# Substitutions in a nanobody designed against Vps29

The target is vacuolar protein sorting-associated protein 29 (Vps29) from Parabasalia: MLILVIGDLHIPSRSYSIPAVFKESLSTGKIHQILCTGNLCTRSEIEMLRKFCSDVQIVRGEFDEDDVTECEQLSVTVGSFKIGLVSSYTLIPSNDKARLAAKARELDADILAFGGGHQAGMYQKDGKLYINPGSATGAFCAENPEPRPSFILINIQGNSAITYIYTLEADGTMKVDKDVFQKEGEDE

The starting binder is a 125-residue nanobody: EVQLVESGGGLVQPGGSLRLSCAASGVTFDILLMGWFRQAPGKGREFVATHLFNRDGDRTNYADSVKGRFTISRDNAGNSVYLQMNSLRAEDTAVYYCLFDILGGPGGGLPEEYWGQGTQVTVSS

Computed backbone of the complex, before any changes:
């Protein structure tokens, strides 16, 4: 089951669209669910995401218009995994690892997704996976003024999650970084 | 079309060793990941080991239950993956499947999973 994690689009204020190559890659009908970390920033972008998959779960970003969502955290269950989604602006200090760990415990999440900083990345700590999809448009921010467009896919297989970070490089090629997160010995 | 064929399974006594092989044919686009999963009767499919192709270097990952006993490797051409299984135990009894994740198209397709048909490993005294 493929889960798309995407966010920090900042359309139209900082970018006009996600890269055409992303639209092509994601329009295959293979996406089971979309988890959006926020900052779209309009309802039109929700409809764009629905072209990839009808199941779109969104937490609010700091710059989202009022009618996008009021939700600041949620969780979903996919196979044996509970995936948490939290609004980055509610974390003080910004994306602090201790605050993220506290949120993962609060949500009882195996995987916690969050936005902000516009830098895609992943790390594992204390049996949990933490992921940031970066900016799907490559939108600038103060901490990362020239980000590359990126998104994350999670492939859930039994008690393991295979995570793929897709990054569109400056030369137009797609880089795919991979890691495996194993849930501790649990059966289906 | 991509096809995976596992081999090397069989019956072995506890403490014994087996070497599994999986060969891919029909591979057109980049291989992202090679791996081994297993399924015991009445259980779900369980992760065993993976070999990841990353730009900054290849990485291997193992399930805790097999660390130090199993070793994943590949040939230099990159279309075959192996699993060396040492110090086998009764709980290692399962059907072993190889997995290849391959790009679904040139330069940016989504990952597509290809599974072998499985090879039986039985550890019995």
């Amino acid at each position: 089951m493929l889960i798309l994690v995407i966010g920090d689009l900042h359309i139209p204020s900082r970018s006009y669209s996600i890269p055409a190559v992303f639209k092509e890659s994601l329009s295959t009908g293979k996406i089971h669910q979309i988890l959006c970390t926020g900052n779209l920033c309009t309802r039109s972008e929700i409809e764009m995401l629905r072209k990839f998959c009808s199941d779109v779960q969104i937490v609010r970003g700091e710059f989202d218009e009022d009618d996008v969502t009021e939700c600041e955290q949620l969780s979903v269950t996919v196979g044996s995994f509970k995936i948490g989604l939290v609004s980055s602006y509610t974390l003080i200090p910004s994306n602090d690892k201790a605050r993220l760990a506290a949120k993962a415990r609060e949500l009882d999440a195996d995987i916690l997704a969050f936005g902000g900083g516009h830098q895609a990345g992943m790390y594992q700590k204390d049996g949990k996976l933490y992921i940031n999809p970066g900016s799907a448009t490559g939108a600038f921010c103060a901490e990362n003024p020239e980000p590359r467009p990126s998104f994350i896919l999670i492939n859930i297989q039994g008690n393991s999650a295979i995570t793929y970070i897709y990054t569109l490089e400056a030369d137009g090629t797609m880089k795919v970084d991979k890691d495996v997160f194993q849930k501790e010995g649990e059966d289906e | 079309e991509v096809q995976l064929v596992e081999s090397g399974g069989g019956l072995v006594q506890p403490g014994g060793s087996l070497r599994l092989s999986c060969a891919a044919s029909g591979v057109t686009f980049d291989i992202l990941l090679m791996g081994w999963f297993r399924q015991a009767p009445g259980k779900g499919r369980e992760f065993v080991a993976t070999h990841l192709f990353n730009r900054d270097g290849d990485r291997t990952n193992y399930a805790d239950s097999v660390k130090g006993r199993f070793t994943i490797s590949r040939d230099n051409a990159g279309n075959s993956v192996y699993l060396q299984m040492n110090s086998l135990r009764a709980e290692d009894t399962a059907v072993y499947y190889c997995l290849f994740d391959i790009l679904g198209g040139p330069g940016g397709g989504l990952p597509e999973e290809y599974w072998g048909q499985g090879t039986q490993v039985t550890v019995s005294s």

The site is a set of target strands, running from about Phe151 to Gln182, together with the helix and loop bearing Ser25 and Lys30. The nanobody's CDR2 lies along target residues Lys178 to Val180, CDR1 meets Ile162 and Tyr164, and CDR3 reaches across Tyr166 and Leu153 to the helix. Numbering is sequential along each chain and follows no antibody scheme.

All structures and binding effects described here come from computation, and none is an experimental observation. Each mutant carries two substitutions in the nanobody and is compared with the current lead, initially the starting design.

1. Asp101Arg with Gly107Phe, both in CDR3, ranks far worse. Asp101 hydrogen-bonds to the target's Tyr164 in the lead, while Gly107 only grazes Met174. The mutant has no reliable pose, so its contacts cannot be read. Reversing the charge at 101 or adding a ring at 107 could each be responsible.

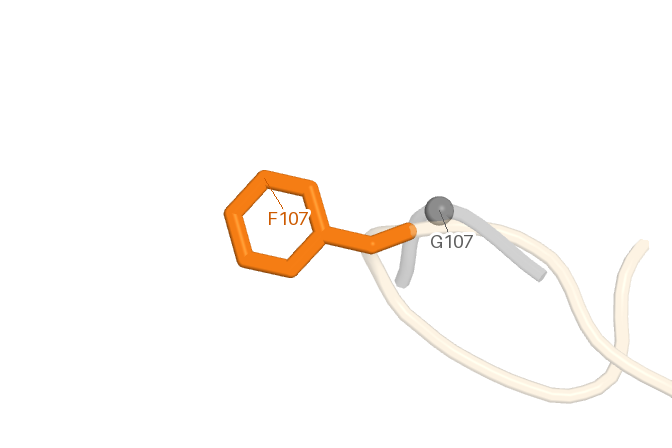
Gly107Phe is overlaid on the earlier pose with no target residue near enough to draw; close-ups show old side chains in gray, new ones in orange and target residues in blue. In every panel, a dashed line is a polar contact in that particular model; some don't hold up in repeat predictions, and the text doesn't count them.

2. Leu32Tyr with Arg55Tyr is predicted to be strongly deleterious. In the lead, Leu32 of CDR1 rests against the target's Tyr164 and Lys178, and Arg55 of CDR2 against Lys175. No dependable complex emerges with the tyrosines. A rigid ring may fit poorly where leucine sits, though the loss of arginine could also matter.

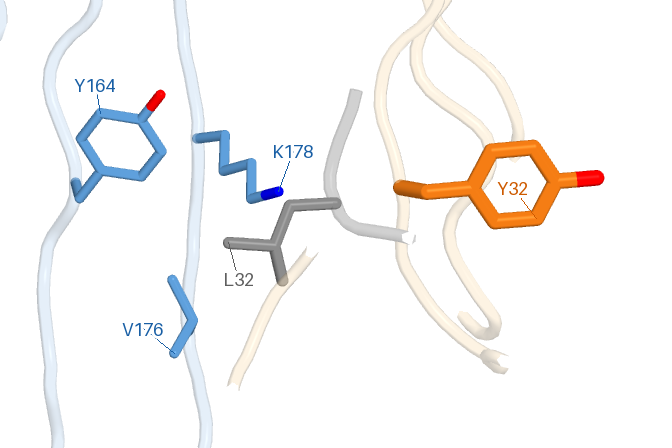
Leu32Tyr is shown with target residues Tyr164, Val176 and Lys178.

3. Leu103Arg with Glu112Asp, in CDR3, is superior by the score and becomes the current lead. Leu103 brushes only the target's Tyr166, whereas the longer arginine also lightly reaches Met174 and Val176. Asp112 keeps the salt bridge to Lys30 with a shorter side chain. Elsewhere, binder Leu110 gains packing against Phe151 and Tyr166, and binder Arg45 forms a backbone hydrogen bond with Asn159. The loop may be seated more snugly, but neither substitution can be credited alone.

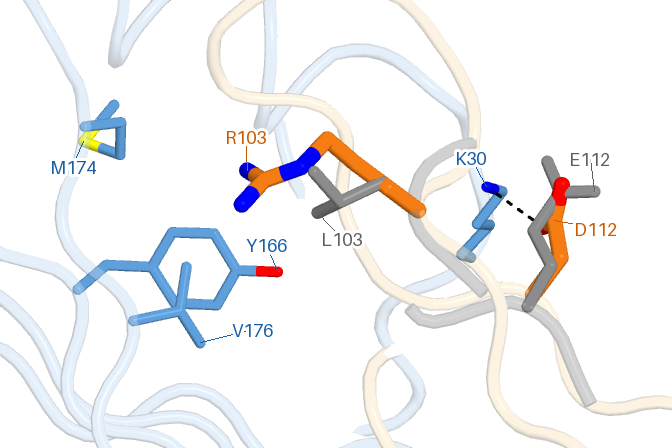
Leu103Arg and Glu112Asp appear with target residues Lys30, Tyr166, Met174 and Val176.

4. Phe53Leu with Gly104Val is predicted to bind much worse. Position 53 in CDR2 keeps its backbone hydrogen bond to the target's Lys178. Val104 in CDR3 loses glycine's faint contact with Lys30, and the Arg45 bond to Asn159 disappears. These modest changes do not clearly explain so large a drop.

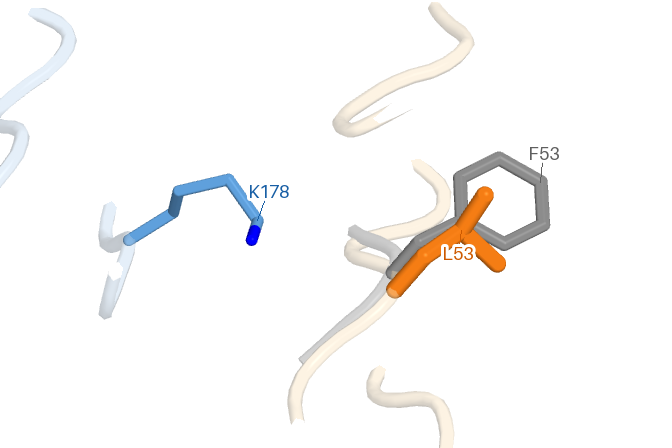
Phe53Leu is drawn beside the target's Lys178.

5. Leu32Ser with Gly108Val is far inferior by the score. The lead packs Leu32 against the target's Lys178 and bonds the backbone of Gly108, in CDR3, to Ser25. The mutant cannot be placed with confidence. Serine offers little nonpolar surface, and valine may restrict a backbone shape that glycine allows.

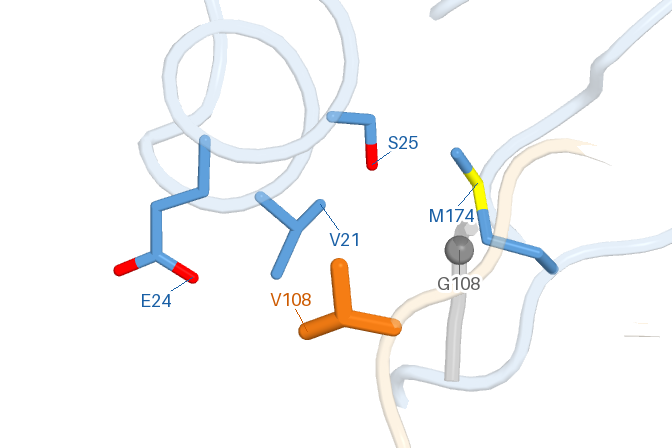
Gly108Val is shown among target residues Val21, Glu24, Ser25 and Met174.

6. Asp101Asn with Glu113Tyr ranks much worse. In the lead, Asp101 bonds to and packs against the target's Tyr164, while Glu113 of CDR3 hydrogen-bonds to Asn155 and Gln157. The mutant's pose is uncertain. Both substitutions remove a carboxylate, a strong hydrogen-bond acceptor that plausibly suits these hydroxyl and amide donors.

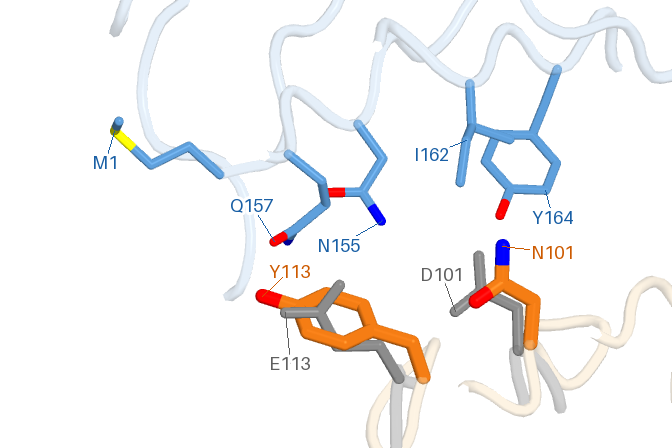
Asp101Asn and Glu113Tyr are overlaid on the earlier pose, with target residues Met1, Asn155, Gln157, Ile162 and Tyr164.

7. For Asp101Pro with Gly108Tyr, the predicted effect is severely deleterious. The lead's hydrogen bonds from these positions go to the target's Tyr164 and Ser25, respectively, and the mutant yields no trustworthy pose. Proline's side chain cannot hydrogen-bond, and tyrosine may crowd the loop beside the helix.

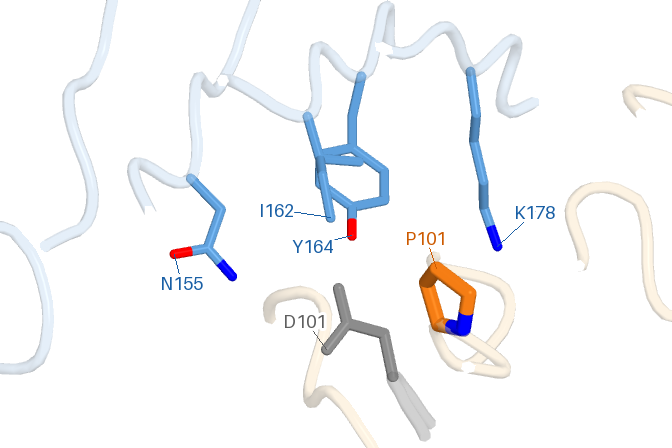
Asp101Pro appears with target residues Asn155, Ile162, Tyr164 and Lys178.

8. Leu52Gln with Asn54Thr, in CDR2, is predicted to bind far worse. Leu52 lies along the target's Lys178, Asp179 and Val180 in the lead, and Asn54 hydrogen-bonds to Lys178, including its backbone. The model finds no convincing arrangement for the mutant. Glutamine puts a polar group into a packing position, and threonine may not reproduce asparagine's bonding geometry.

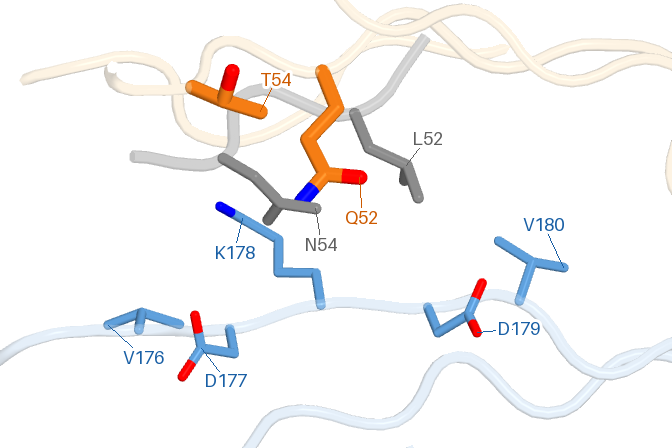
Leu52Gln and Asn54Thr are shown along target residues Val176 to Val180.

9. Pro111Glu with Asp112Trp, in CDR3, scores as markedly inferior. The lead sets Pro111 against the target's Tyr164 and Tyr166 and pairs Asp112 with Lys30. The mutant has no settled pose. A charge probably suits those aromatic rings less than proline does, and tryptophan cannot form a salt bridge.

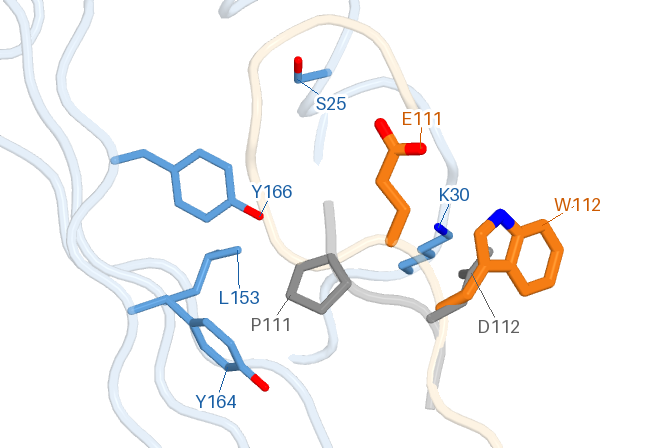
Pro111Glu and Asp112Trp are overlaid on the earlier pose, with target residues Ser25, Lys30, Leu153, Tyr164 and Tyr166.

10. Leu33Ala with Leu52Val is predicted to be beneficial, and this mutant takes over as the current lead. Ala33 in CDR1 still touches the target's Ile162 but gives up Tyr164, while Val52 retains all of leucine's partners. Binder Asn61 now packs against Val180, and Asp101 adds a hydrogen bond to Asn155. In exchange, Arg45 and Phe47 lose their backbone bonds to Asn159, and Phe47 leaves Val180. The smaller nonpolar side chains may together let the nanobody settle differently on the strands.

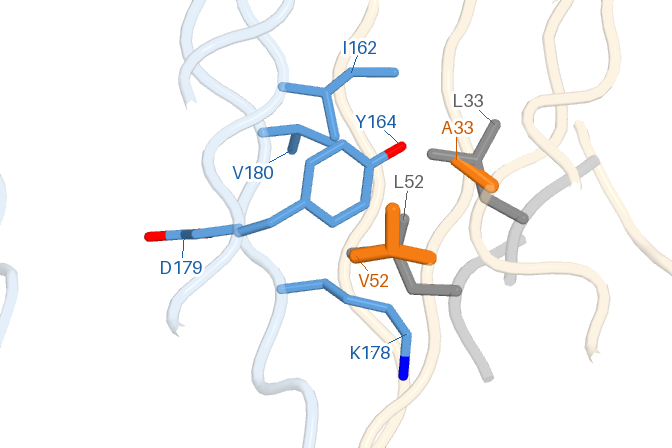
Leu33Ala and Leu52Val appear with target residues Ile162, Tyr164, Lys178, Asp179 and Val180.

11. Thr50Arg with Asp112Gly ranks far below the current lead. There, Thr50 of CDR2 packs against the target's Ile162, and Asp112 pairs with Lys30. No reliable complex is predicted for the mutant. Arginine may be too long and charged for that nonpolar contact, while glycine removes the acid.

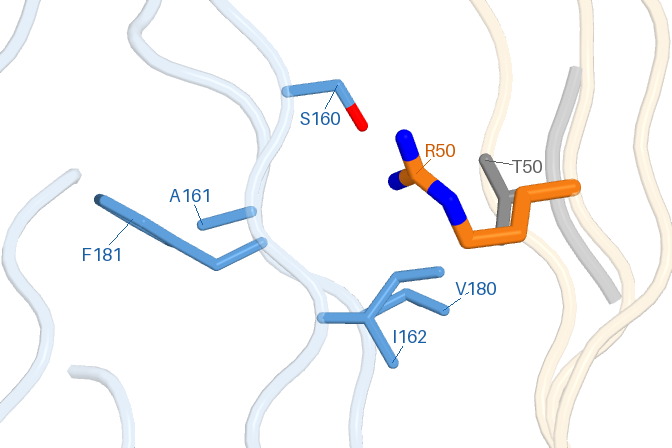
Thr50Arg is overlaid on the earlier pose, with target residues Ser160, Ala161, Ile162, Val180 and Phe181.

12. With Leu32Trp and Asn54Trp, predicted binding is much worse. In the lead, Leu32 nestles against the target's Tyr164, Val176 and Lys178, and Asn54 bonds to the Lys178 backbone. The mutant's placement is unreliable, perhaps because two large rings compete for room around the same lysine.

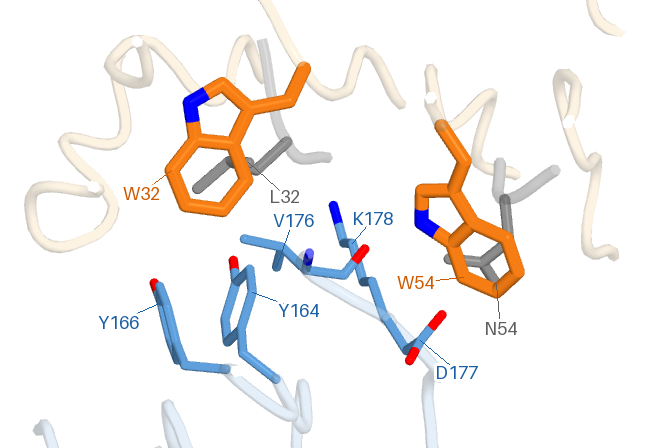
Leu32Trp and Asn54Trp are shown with target residues Tyr164, Tyr166, Val176, Asp177 and Lys178.

13. Arg103Lys with Gly108Gln is greatly inferior by the score. Lysine makes no consistent contact, where arginine lightly touches the target's Met174 and Val176. Gln108 keeps the backbone bond to Ser25 and adds packing against Met174. However, binder Glu113 loses its bond to Asn155, and Val52 its contact with Asp179. A side chain at 108 may shift the pose, or arginine may offer something beyond its charge.

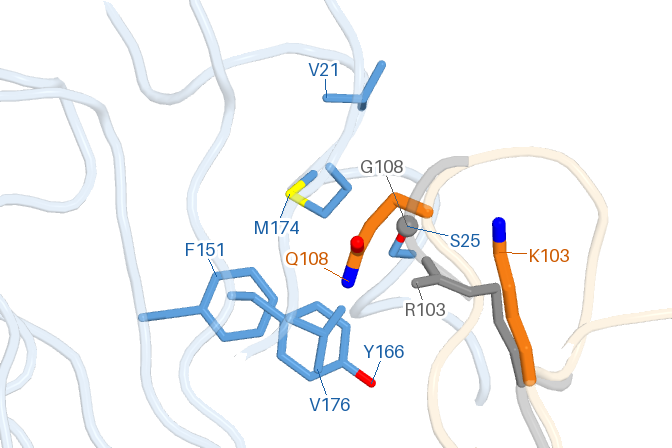
Arg103Lys and Gly108Gln appear with target residues Val21, Ser25, Phe151, Tyr166, Met174 and Val176.

14. Phe29Gly with Phe53Trp ranks better and is carried forward as the current lead. Position 29 in CDR1 has no consistent target contact before or after. Trp53 keeps the backbone bond to the target's Lys178, and binder Leu110 loses its packing against Tyr166. The contacts do not account for the gain, which might arise within the nanobody's own loops.

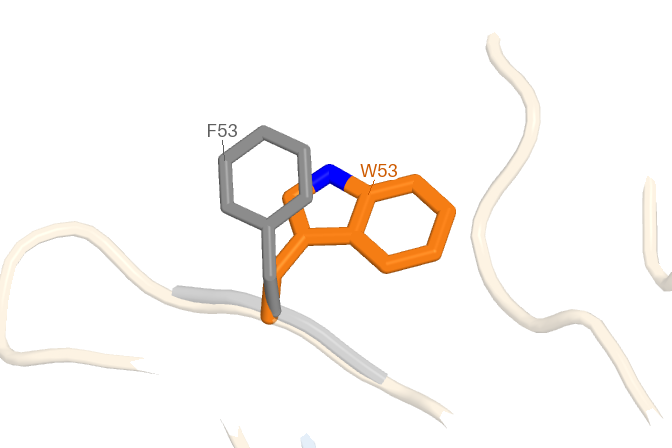
Phe53Trp is shown with no target residue close enough to draw.

15. Asp101Glu with Arg103Phe is predicted to be highly deleterious. Glu101 preserves the hydrogen bonds to the target's Asn155 and Tyr164 but loses aspartate's packing against Tyr164. In the lead, Arg103 now bonds to the Met174 backbone, whereas phenylalanine only skims Tyr166 and Met174. Binder Ala33 also loses Ile162, and Leu110 loses Phe151. Either the longer acid or the missing arginine bond could unsettle the interface.

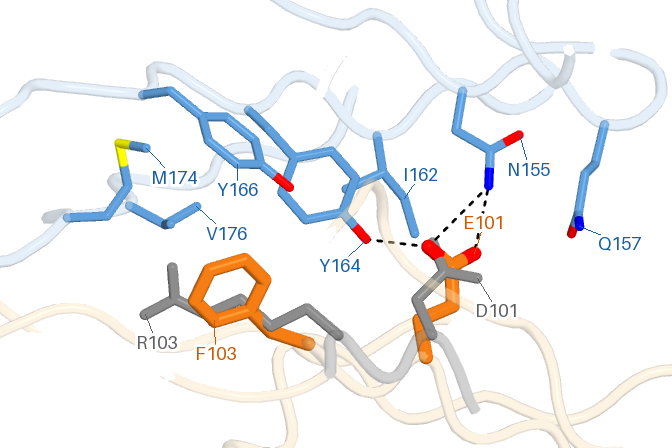
Asp101Glu and Arg103Phe are shown with target residues Asn155, Gln157, Ile162, Tyr164, Tyr166, Met174 and Val176.

The best design overall is mutant 14, which carries Phe29Gly, Leu33Ala, Leu52Val, Phe53Trp, Leu103Arg and Glu112Asp. It ranks far better than the start and has a confidently predicted interface: EVQLVESGGGLVQPGGSLRLSCAASGVTGDILAMGWFRQAPGKGREFVATHVWNRDGDRTNYADSVKGRFTISRDNAGNSVYLQMNSLRAEDTAVYYCLFDIRGGPGGGLPDEYWGQGTQVTVSS

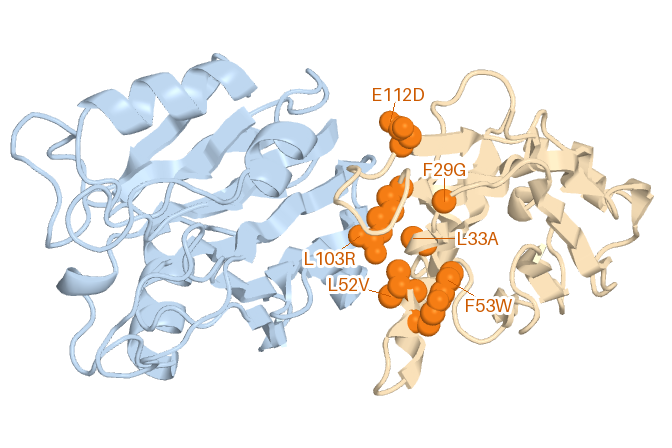
The whole final complex is shown with the target in pale blue, the binder in pale orange and side chains that differ from the start as orange spheres.

Because every substitution comes paired with another, the preferences at single positions are inferences. Along the target's strands, the predictions favor compact side chains: binder Leu32 against Tyr164, Val176 and Lys178, Ala33 and Thr50 against Ile162, and Val52 along Lys178 to Val180. Asn54 and the backbone of an aromatic residue at 53 hydrogen-bond to Lys178, and Arg59 pairs with Asp179.

In CDR3, they favor acids facing the target's donors: Asp101 for Asn155 and Tyr164, Asp112 for Lys30, and Glu113 for Asn155 and Gln157. Arg103 reaches the Met174 backbone, and glycines 108 and 109 bond through their backbones to Ser25 and Tyr166. Leu110, never varied, covers a nonpolar patch formed by the target's Leu2, Leu26, Ile31, Phe151 and Leu153, with Pro111 alongside.

The predictions disfavor mutants that replace Leu32, Asn54, Asp101 or Gly108, remove the acid at 112 or 113, or put long polar or charged side chains at the packing positions 50, 52 and 111.